Biochemist: This site on the cobalamin biosynthesis protein CbiX, from an unclassified Verrucomicrobiota bacterium, mixes aromatic rings with charged side chains, mostly basic. How does a nanobody cover the greasy parts while satisfying the charges?

The target is MPAKKKTGVLLVTHGSKLKEANWSMFPIVRELRRRLGNDCIAPCFMELGRPDIPTAVQKLICRGCNHLFVHAFFLVPGKHLQNDIPSIVKEALKDHRGVSFEIGDAMFTDPGLTDLVEQRLSHLLAGDNAIG

The starting nanobody is QVQLQESGGGSVQAGGSLRLSCVASGSNSTPVLMDWYRQAPGKQRELVAGIFINGTTTYGDFVKGRFTISRDNAKNTVYLQMDSLKPEDTAVYYCAAWAVDRGGDYDEYWGHGTQVTVSS

Modelled complex:
């Protein structure tokens, strides 16, 4: 009998010495879980924050996930996205042969990022052209 | 194991006030984020208000200054003062928190909810 696919999501940031910066992810996770109707979305940090990536992987496996989608909050596809995160996830899965993973693209390739930036800039630029 | 217990719900006439409380227990540290959500029958759960450990607050658009969230970090308690209540505020109100689990990692916890009923 083939196992039923259950996808968990890792939301990865680098982490910061400034703890308040790390806490900013938590409202995002809360809203994503609510909007998508999916409890299998876990935050994690490469460094300087908790949980770390291996811990979040184990939590999703314990919830029955057999496939992990890794979404990194990185704008550009740098060394962390191309090398470090895949290596950390692969090591965390070494004893879980039935679990696969995939890494999402860097956010700058998403046209929605331009839309978001346009939205923010439009308010600012409209203020510059306002009739006072 | 972190547990959240809401209190303060009940029935009130339109225009009245209620104060909700939620106590977090079983945590080794003060929750870094505490929130109120609400869910009316047949509707999706929606954010009412949230407050970080440093006091920063957020409110859902429908609140329009009628509700005030606050917290007492020493008691691990969050409060929701609800004024000028309307029948459309009738819902189950849920407390949620981001707090440290037994392993020292942050995770999200939910209470059981408390009923608020506003009659016209």
């Amino acid at each position: 009998m083939p196992a039923k696919k259950k996808t968990g999501v890792l939301l990865v940031t680098h982490g910061s010495k400034l703890k308040e910066a790390n806490w900013s992810m938590f409202p995002i996770v809360r809203e994503l879980r609510r909007r998508l109707g999916n409890d299998c979305i876990a935050p994690c940090f490469m460094e300087l924050g908790r949980p770390d990536i291996p811990t979040a992987v184990q939590k999703l496996i314990c919830r029955g996930c057999n496939h992990l989608f890794v979404h990194a909050f990185f704008l550009v596809p740098g060394k962390h996205l191309q090398n470090d995160i895949p290596s950390i996830v692969k090591e965390a899965l070494k004893d879980h042969r039935g679990v696969s993973f995939e890494i999402g693209d860097a956010m700058f390739t998403d046209p929605g990022l331009t839309d978001l930036v346009e939205q923010r800039l439009s308010h600012l630029l409209a203020g510059d052209n306002a009739i006072g | 194991q972190v547990q959240l217990q809401e209190s303060g719900g009940g029935s009130v006439q339109a225009g009245g006030s209620l104060r909700l409380s939620c106590v977090a227990s079983g945590s080794n540290s003060t929750p870094v984020l505490m929130d109120w959500y609400r869910q009316a029958p047949g509707k999706q759960r929606e954010l009412v208000a949230g407050i970080f450990i440093n006091g920063t607050t957020t409110y859902g658009d429908f609140v329009k200054g009628r509700f005030t969230i606050s917290r007492d970090n020493a008691k691990n308690t969050v409060y929701l003062q609800m004024d000028s209540l309307k029948p459309e505020d009738t819902a189950v109100y849920y407390c949620a928190a981001w707090a440290v689990d037994r392993g020292g990692d942050y995770d999200e916890y939910w209470g059981h909810g408390t009923q608020v009923t506003v009659s016209s």

Structural biologist: Every structure and binding effect here is computed rather than measured. Numbering runs sequentially along each chain, not by an antibody scheme.

Biochemist: Round one makes L33I, D35Q, I53L and D101H. Binder Leu33 and Ile53 touch target Pro27 and Trp23, while the aspartates pair with target Arg30 and Lys59. Does the binder become less sticky?

Structural biologist: Yes, far less by prediction, so the start remains our working design. No reliable pose emerges. Removing two salt bridges may contribute, but no edit is isolated.

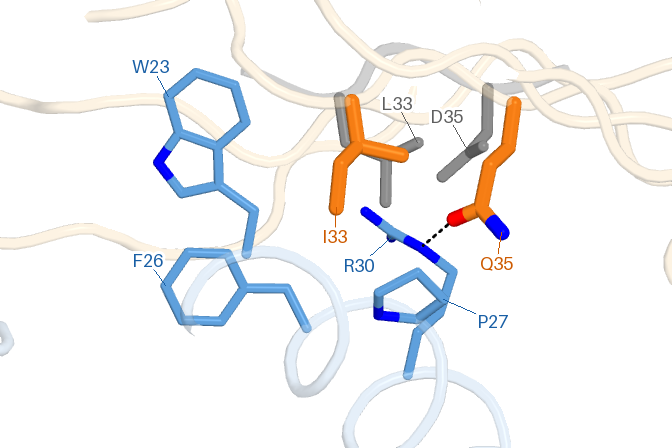
L33I and D35Q near target Pro27 and Arg30, with old side chains gray, new ones orange and target residues blue. Here and below, any dashes link polar atoms that lie close in one sampled model; some don't hold up in repeat predictions, and the text doesn't count them.

Biochemist: D105V replaces an aspartate that pairs with target Arg50 and touches Pro51. Is it worth pursuing?

Structural biologist: No, predicted binding is worse. Valine touches target Pro51 and Thr55, but the salt bridge goes, as does binder Gly103's backbone hydrogen bond to Arg50. A branched, nonpolar residue may unsettle this loop.

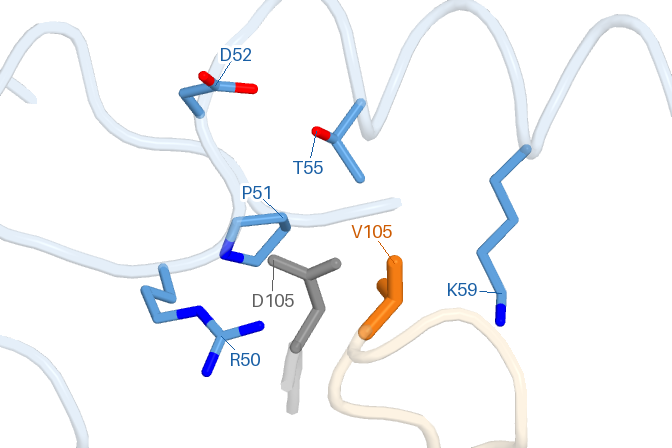
D105V near target Arg50, Pro51 and Thr55.

Biochemist: Next come W98M and E108D. Binder Trp98 contacts target Phe26, Val29 and Pro43, hydrogen-bonding to Phe26's backbone; Glu108 touches target Arg30 and pairs with Arg33. Does this retain, exceed or fall short of the working design's binding?

Structural biologist: It exceeds it in the predictions, and both edits carry forward. Methionine keeps Phe26 and aspartate keeps Arg33. Binder Leu33 and Leu47 settle against target Arg30, although binder Tyr37 loses contacts. Smaller side chains may let the surfaces fit together differently.

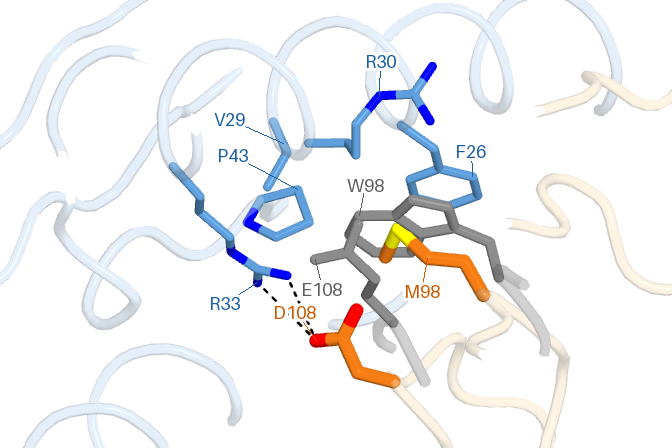
W98M and E108D near target Phe26, Arg30 and Arg33.

Biochemist: I53P replaces an isoleucine resting on target Trp23. Is the binder less sticky?

Structural biologist: Yes, modelled binding is far weaker. Proline still touches Trp23, but the pose shifts and binder Leu47 leaves target Arg30 and Arg34. Proline's constrained backbone may distort CDR2.

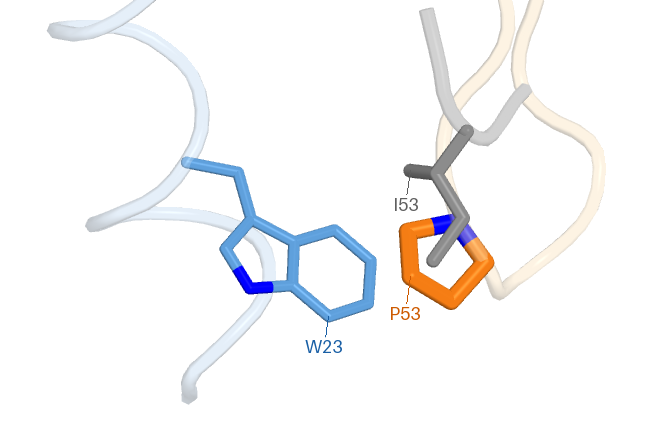
I53P beside target Trp23.

Biochemist: Consider D35G, M98I, G104Y and D105V. The aspartates pair with target Arg30 and Arg50, the methionine touches Phe26, and the glycine grazes Arg50. Worth pursuing?

Structural biologist: No, it is predicted to bind far worse, with no dependable pose. D105V already hurts alone, but the other edits' shares are unknown.

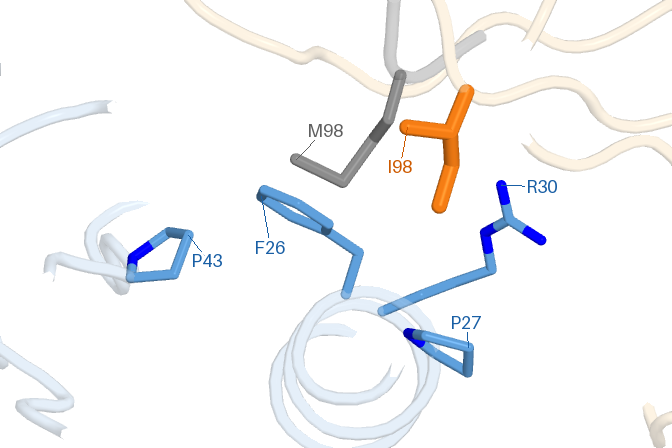
M98I near target Phe26, Pro27 and Arg30.

Biochemist: With V32S and D105Y, we replace a valine against target Trp23 and Phe26, and the aspartate paired with Arg50. How does binding compare with the working design?

Structural biologist: It falls far short in the predictions, and no convincing complex forms. Serine may suit that aromatic patch poorly, though tyrosine could also be responsible.

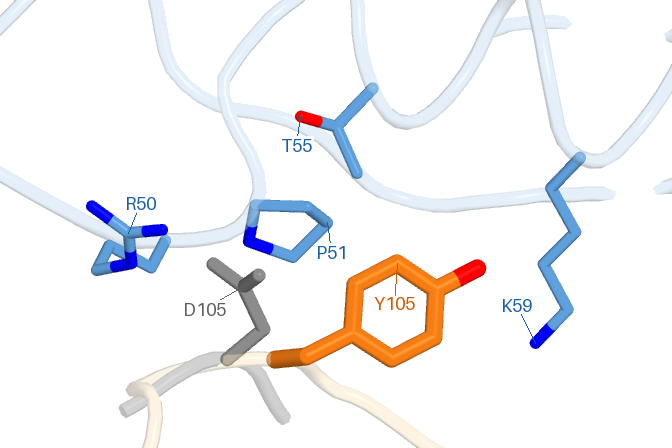
D105Y near target Arg50 and Pro51.

Biochemist: D35G alone replaces the aspartate that lies against target Arg30 and pairs with its charge. Is the binder less sticky?

Structural biologist: Yes, predicted binding drops sharply, and the pose is uncertain. That salt bridge probably anchors the interface, although glycine could also loosen the binder's backbone.

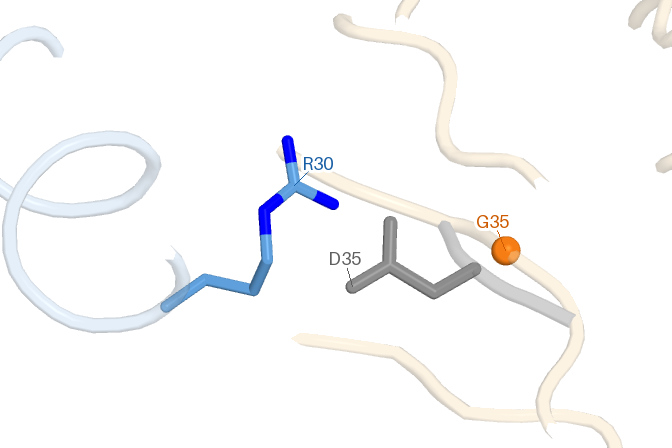
D35G near target Arg30, overlaid on the earlier design's pose.

Biochemist: Now L33F, G50T, F52Q and Y106F. Binder Leu33 touches target Arg30, which Gly50 grazes, and Phe52 covers target Trp23 and Pro27. Binder Tyr106 touches target Trp23 and Phe26, hydrogen-bonding to Trp23 and, through backbone, Lys59. Is this worth pursuing?

Structural biologist: No, computed binding is far worse. Without a trustworthy pose, contacts cannot explain why.

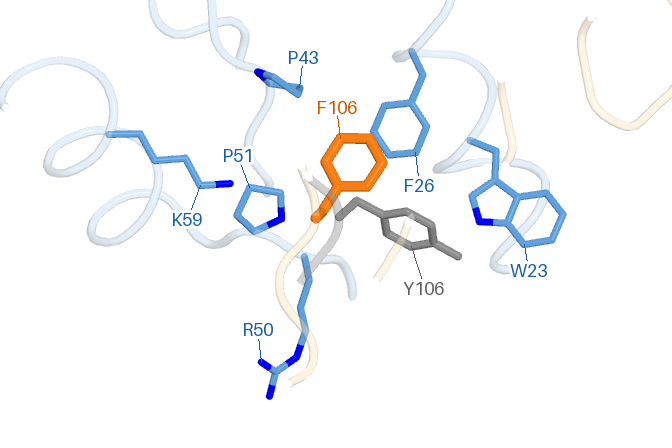
Y106F near target Trp23, Phe26 and Lys59, overlaid on the earlier design's pose.

Biochemist: V100Y changes a CDR3 valine with no lasting target contact. Does it match, exceed or fall short of the working design?

Structural biologist: Its predicted binding exceeds it, so the edit stays. Tyrosine lies against target Phe26 and Arg50 and hydrogen-bonds to Arg50's backbone. Its reach and polar tip seem to suit this mixed surface, even though binder Tyr106 lets go of target Trp23.

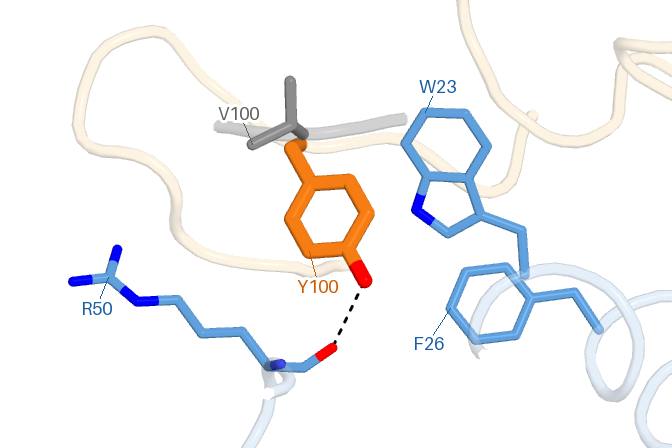
V100Y near target Trp23, Phe26 and Arg50.

Biochemist: Take S29V, T30I, T58D and D105N. Binder Ser29 and Thr30 make no consistent contact, Thr58 grazes target Arg30 and Glu31, and binder Asp105 pairs with target Arg50. Does the binder become less sticky?

Structural biologist: No, it is predicted to be stickier, and all four join the working design. Binder Ile30 reaches target Trp23, and Asp58 pairs with target Arg30 despite Glu31's nearby negative charge. Binder Val29 stays uninvolved, while Asn105 only brushes Arg50. The gains plausibly outweigh the lost bridge, but no single edit earns the credit.

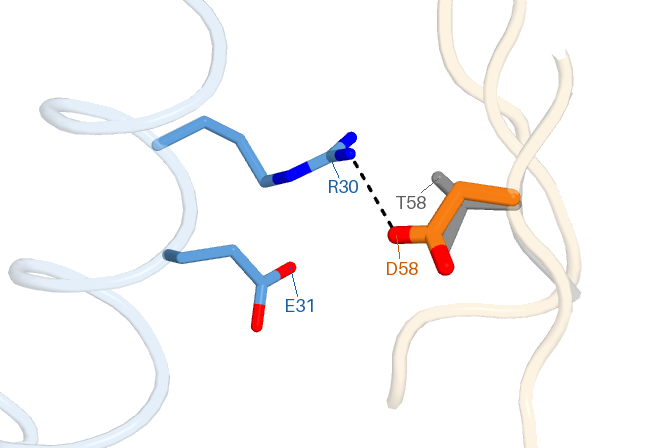
T58D near target Arg30 and Glu31.

Biochemist: What about L33I, N105R, Y106L and D107R? The leucine touches target Arg30, the asparagine brushes Arg50, the tyrosine covers Phe26, Pro43 and Pro51, and the aspartate pairs with Lys59. Worth pursuing?

Structural biologist: No, modelled binding is far worse. Isoleucine touches target Phe26 and Arg30, the new leucine misses Pro43, and neither new arginine finds a steady partner. Positive charges probably suit this basic surface poorly, and losing the ring may add to the cost.

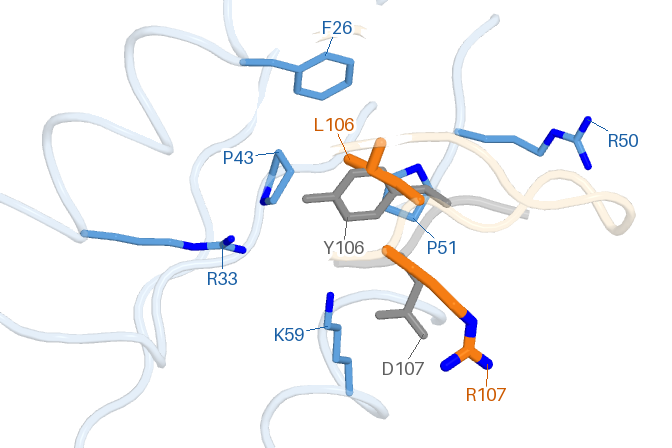
Y106L and D107R near target Phe26, Pro43 and Lys59.

Biochemist: M98W and Y106W replace a methionine on target Phe26 and Val29, and that same tyrosine. Does binding hold, rise or fall short?

Structural biologist: It falls far short by prediction. Binder Trp98 meets target Val29, Arg30 and Arg33 but misses Phe26, while Trp106 misses target Pro51. Despite some gains elsewhere, binder Ile30, Leu33 and Leu47 lose contacts, suggesting that the added bulk disrupts the wider fit.

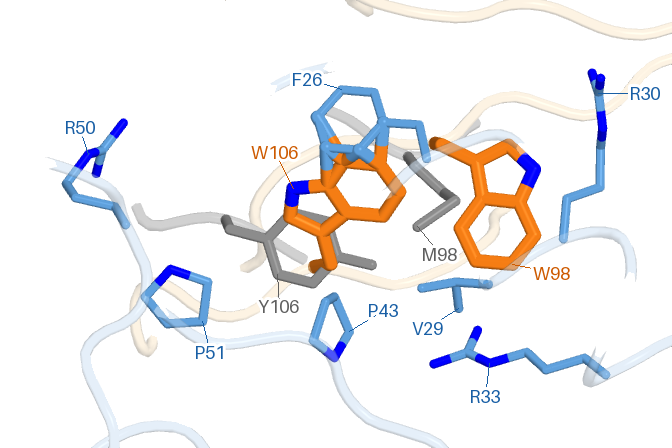
M98W and Y106W near target Phe26, Val29 and Pro43.

Biochemist: G50L and F52W change the glycine grazing target Arg30 and the phenylalanine on Trp23 and Pro27. Less sticky?

Structural biologist: Yes, far less in the model. Tryptophan keeps both partners, but leucine finds none. The pose shifts, costing binder Ile30, Val32 and Leu33 contacts, perhaps because a bulkier CDR2 displaces CDR1.

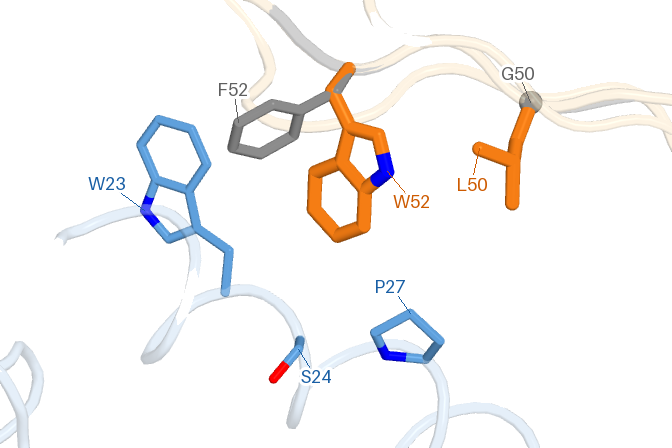
G50L and F52W near target Trp23 and Pro27, with the old binder overlaid on the new pose.

Biochemist: G50D and Y100Q change that glycine and the tyrosine now touching target Trp23, Phe26 and Arg50. Is the pair worth pursuing?

Structural biologist: No, expected binding is far worse. Binder Asp50 pairs with target Arg30, but binder Asp58 loses that pairing, so one bridge merely replaces another. Glutamine only skims Arg50, and losing the ring's packing probably hurts.

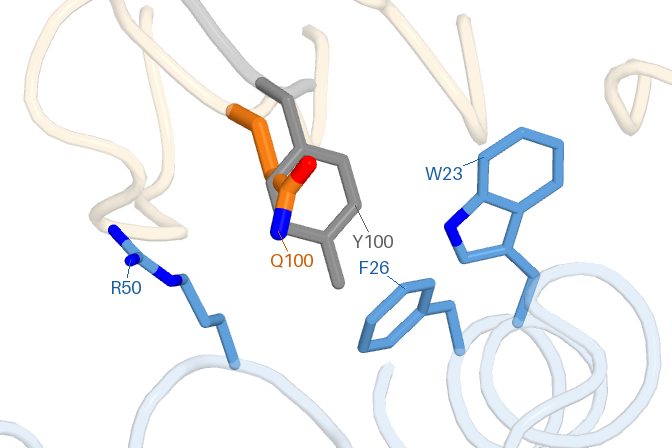
Y100Q near target Trp23, Phe26 and Arg50.

Biochemist: This round makes F52Y, I53V, M98L and D107T. Binder Phe52 and Ile53 share target Trp23, Met98 touches target Phe26 and Val29, and Asp107 pairs with target Lys59. Does it retain, exceed or fall short of the working design's binding?

Structural biologist: It is predicted to fall far short, without a credible pose. Lost charge pairing or altered packing could contribute, but the edits cannot be separated.

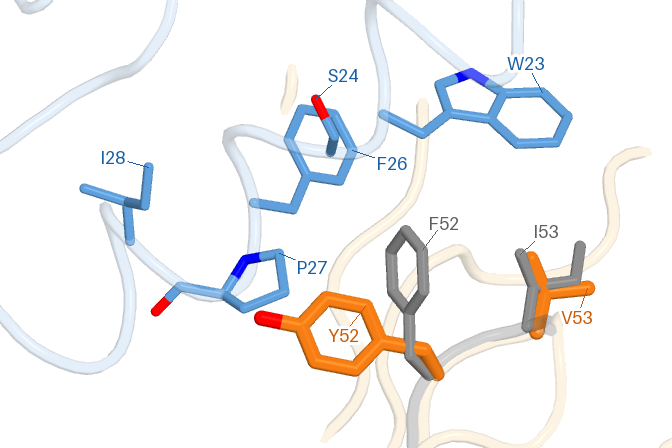
F52Y and I53V near target Trp23 and Pro27, overlaid on the earlier design's pose.

Biochemist: Which design comes out best?

Structural biologist: The one carrying S29V, T30I, T58D, W98M, V100Y, D105N and E108D. Its predicted binding is far better than the start's, with a confidently modelled interface.

Its sequence is QVQLQESGGGSVQAGGSLRLSCVASGSNVIPVLMDWYRQAPGKQRELVAGIFINGTTDYGDFVKGRFTISRDNAKNTVYLQMDSLKPEDTAVYYCAAMAYDRGGNYDDYWGHGTQVTVSS

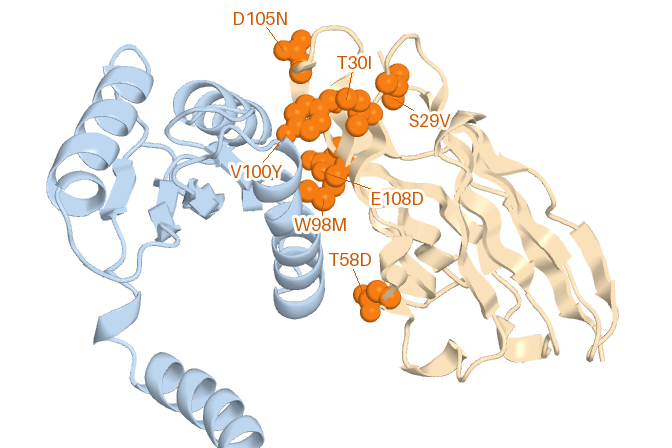
The final complex, with the target pale blue, the binder pale orange and side chains differing from the start as orange spheres.

Biochemist: So what does this target want from a binder?

Structural biologist: The predictions favor nonpolar cover for target Trp23 and Phe26, supplied by binder Ile30, Val32, Phe52, Ile53 and a flexible Met98. Binder Tyr100 and Tyr106 extend that cover toward target Arg50 and Pro51, with Tyr100 the only gain shown by a lone edit.

They also favor acids facing the target's bases: binder Asp35 and Asp58 at Arg30, Asp107 at Lys59, and Asp108 at Arg33 and Arg63. Binder Leu33 and Leu47 rest against target Arg30, while Gly103 and Gly104 hold target Arg50 through backbone hydrogen bonds.

In the binder, they disfavor glycine at 35, proline at 53 and valine at 105. Less certainly, because those edits come in groups, they argue against arginines at 105 and 107 and extra bulk at 50, 52, 98 and 106.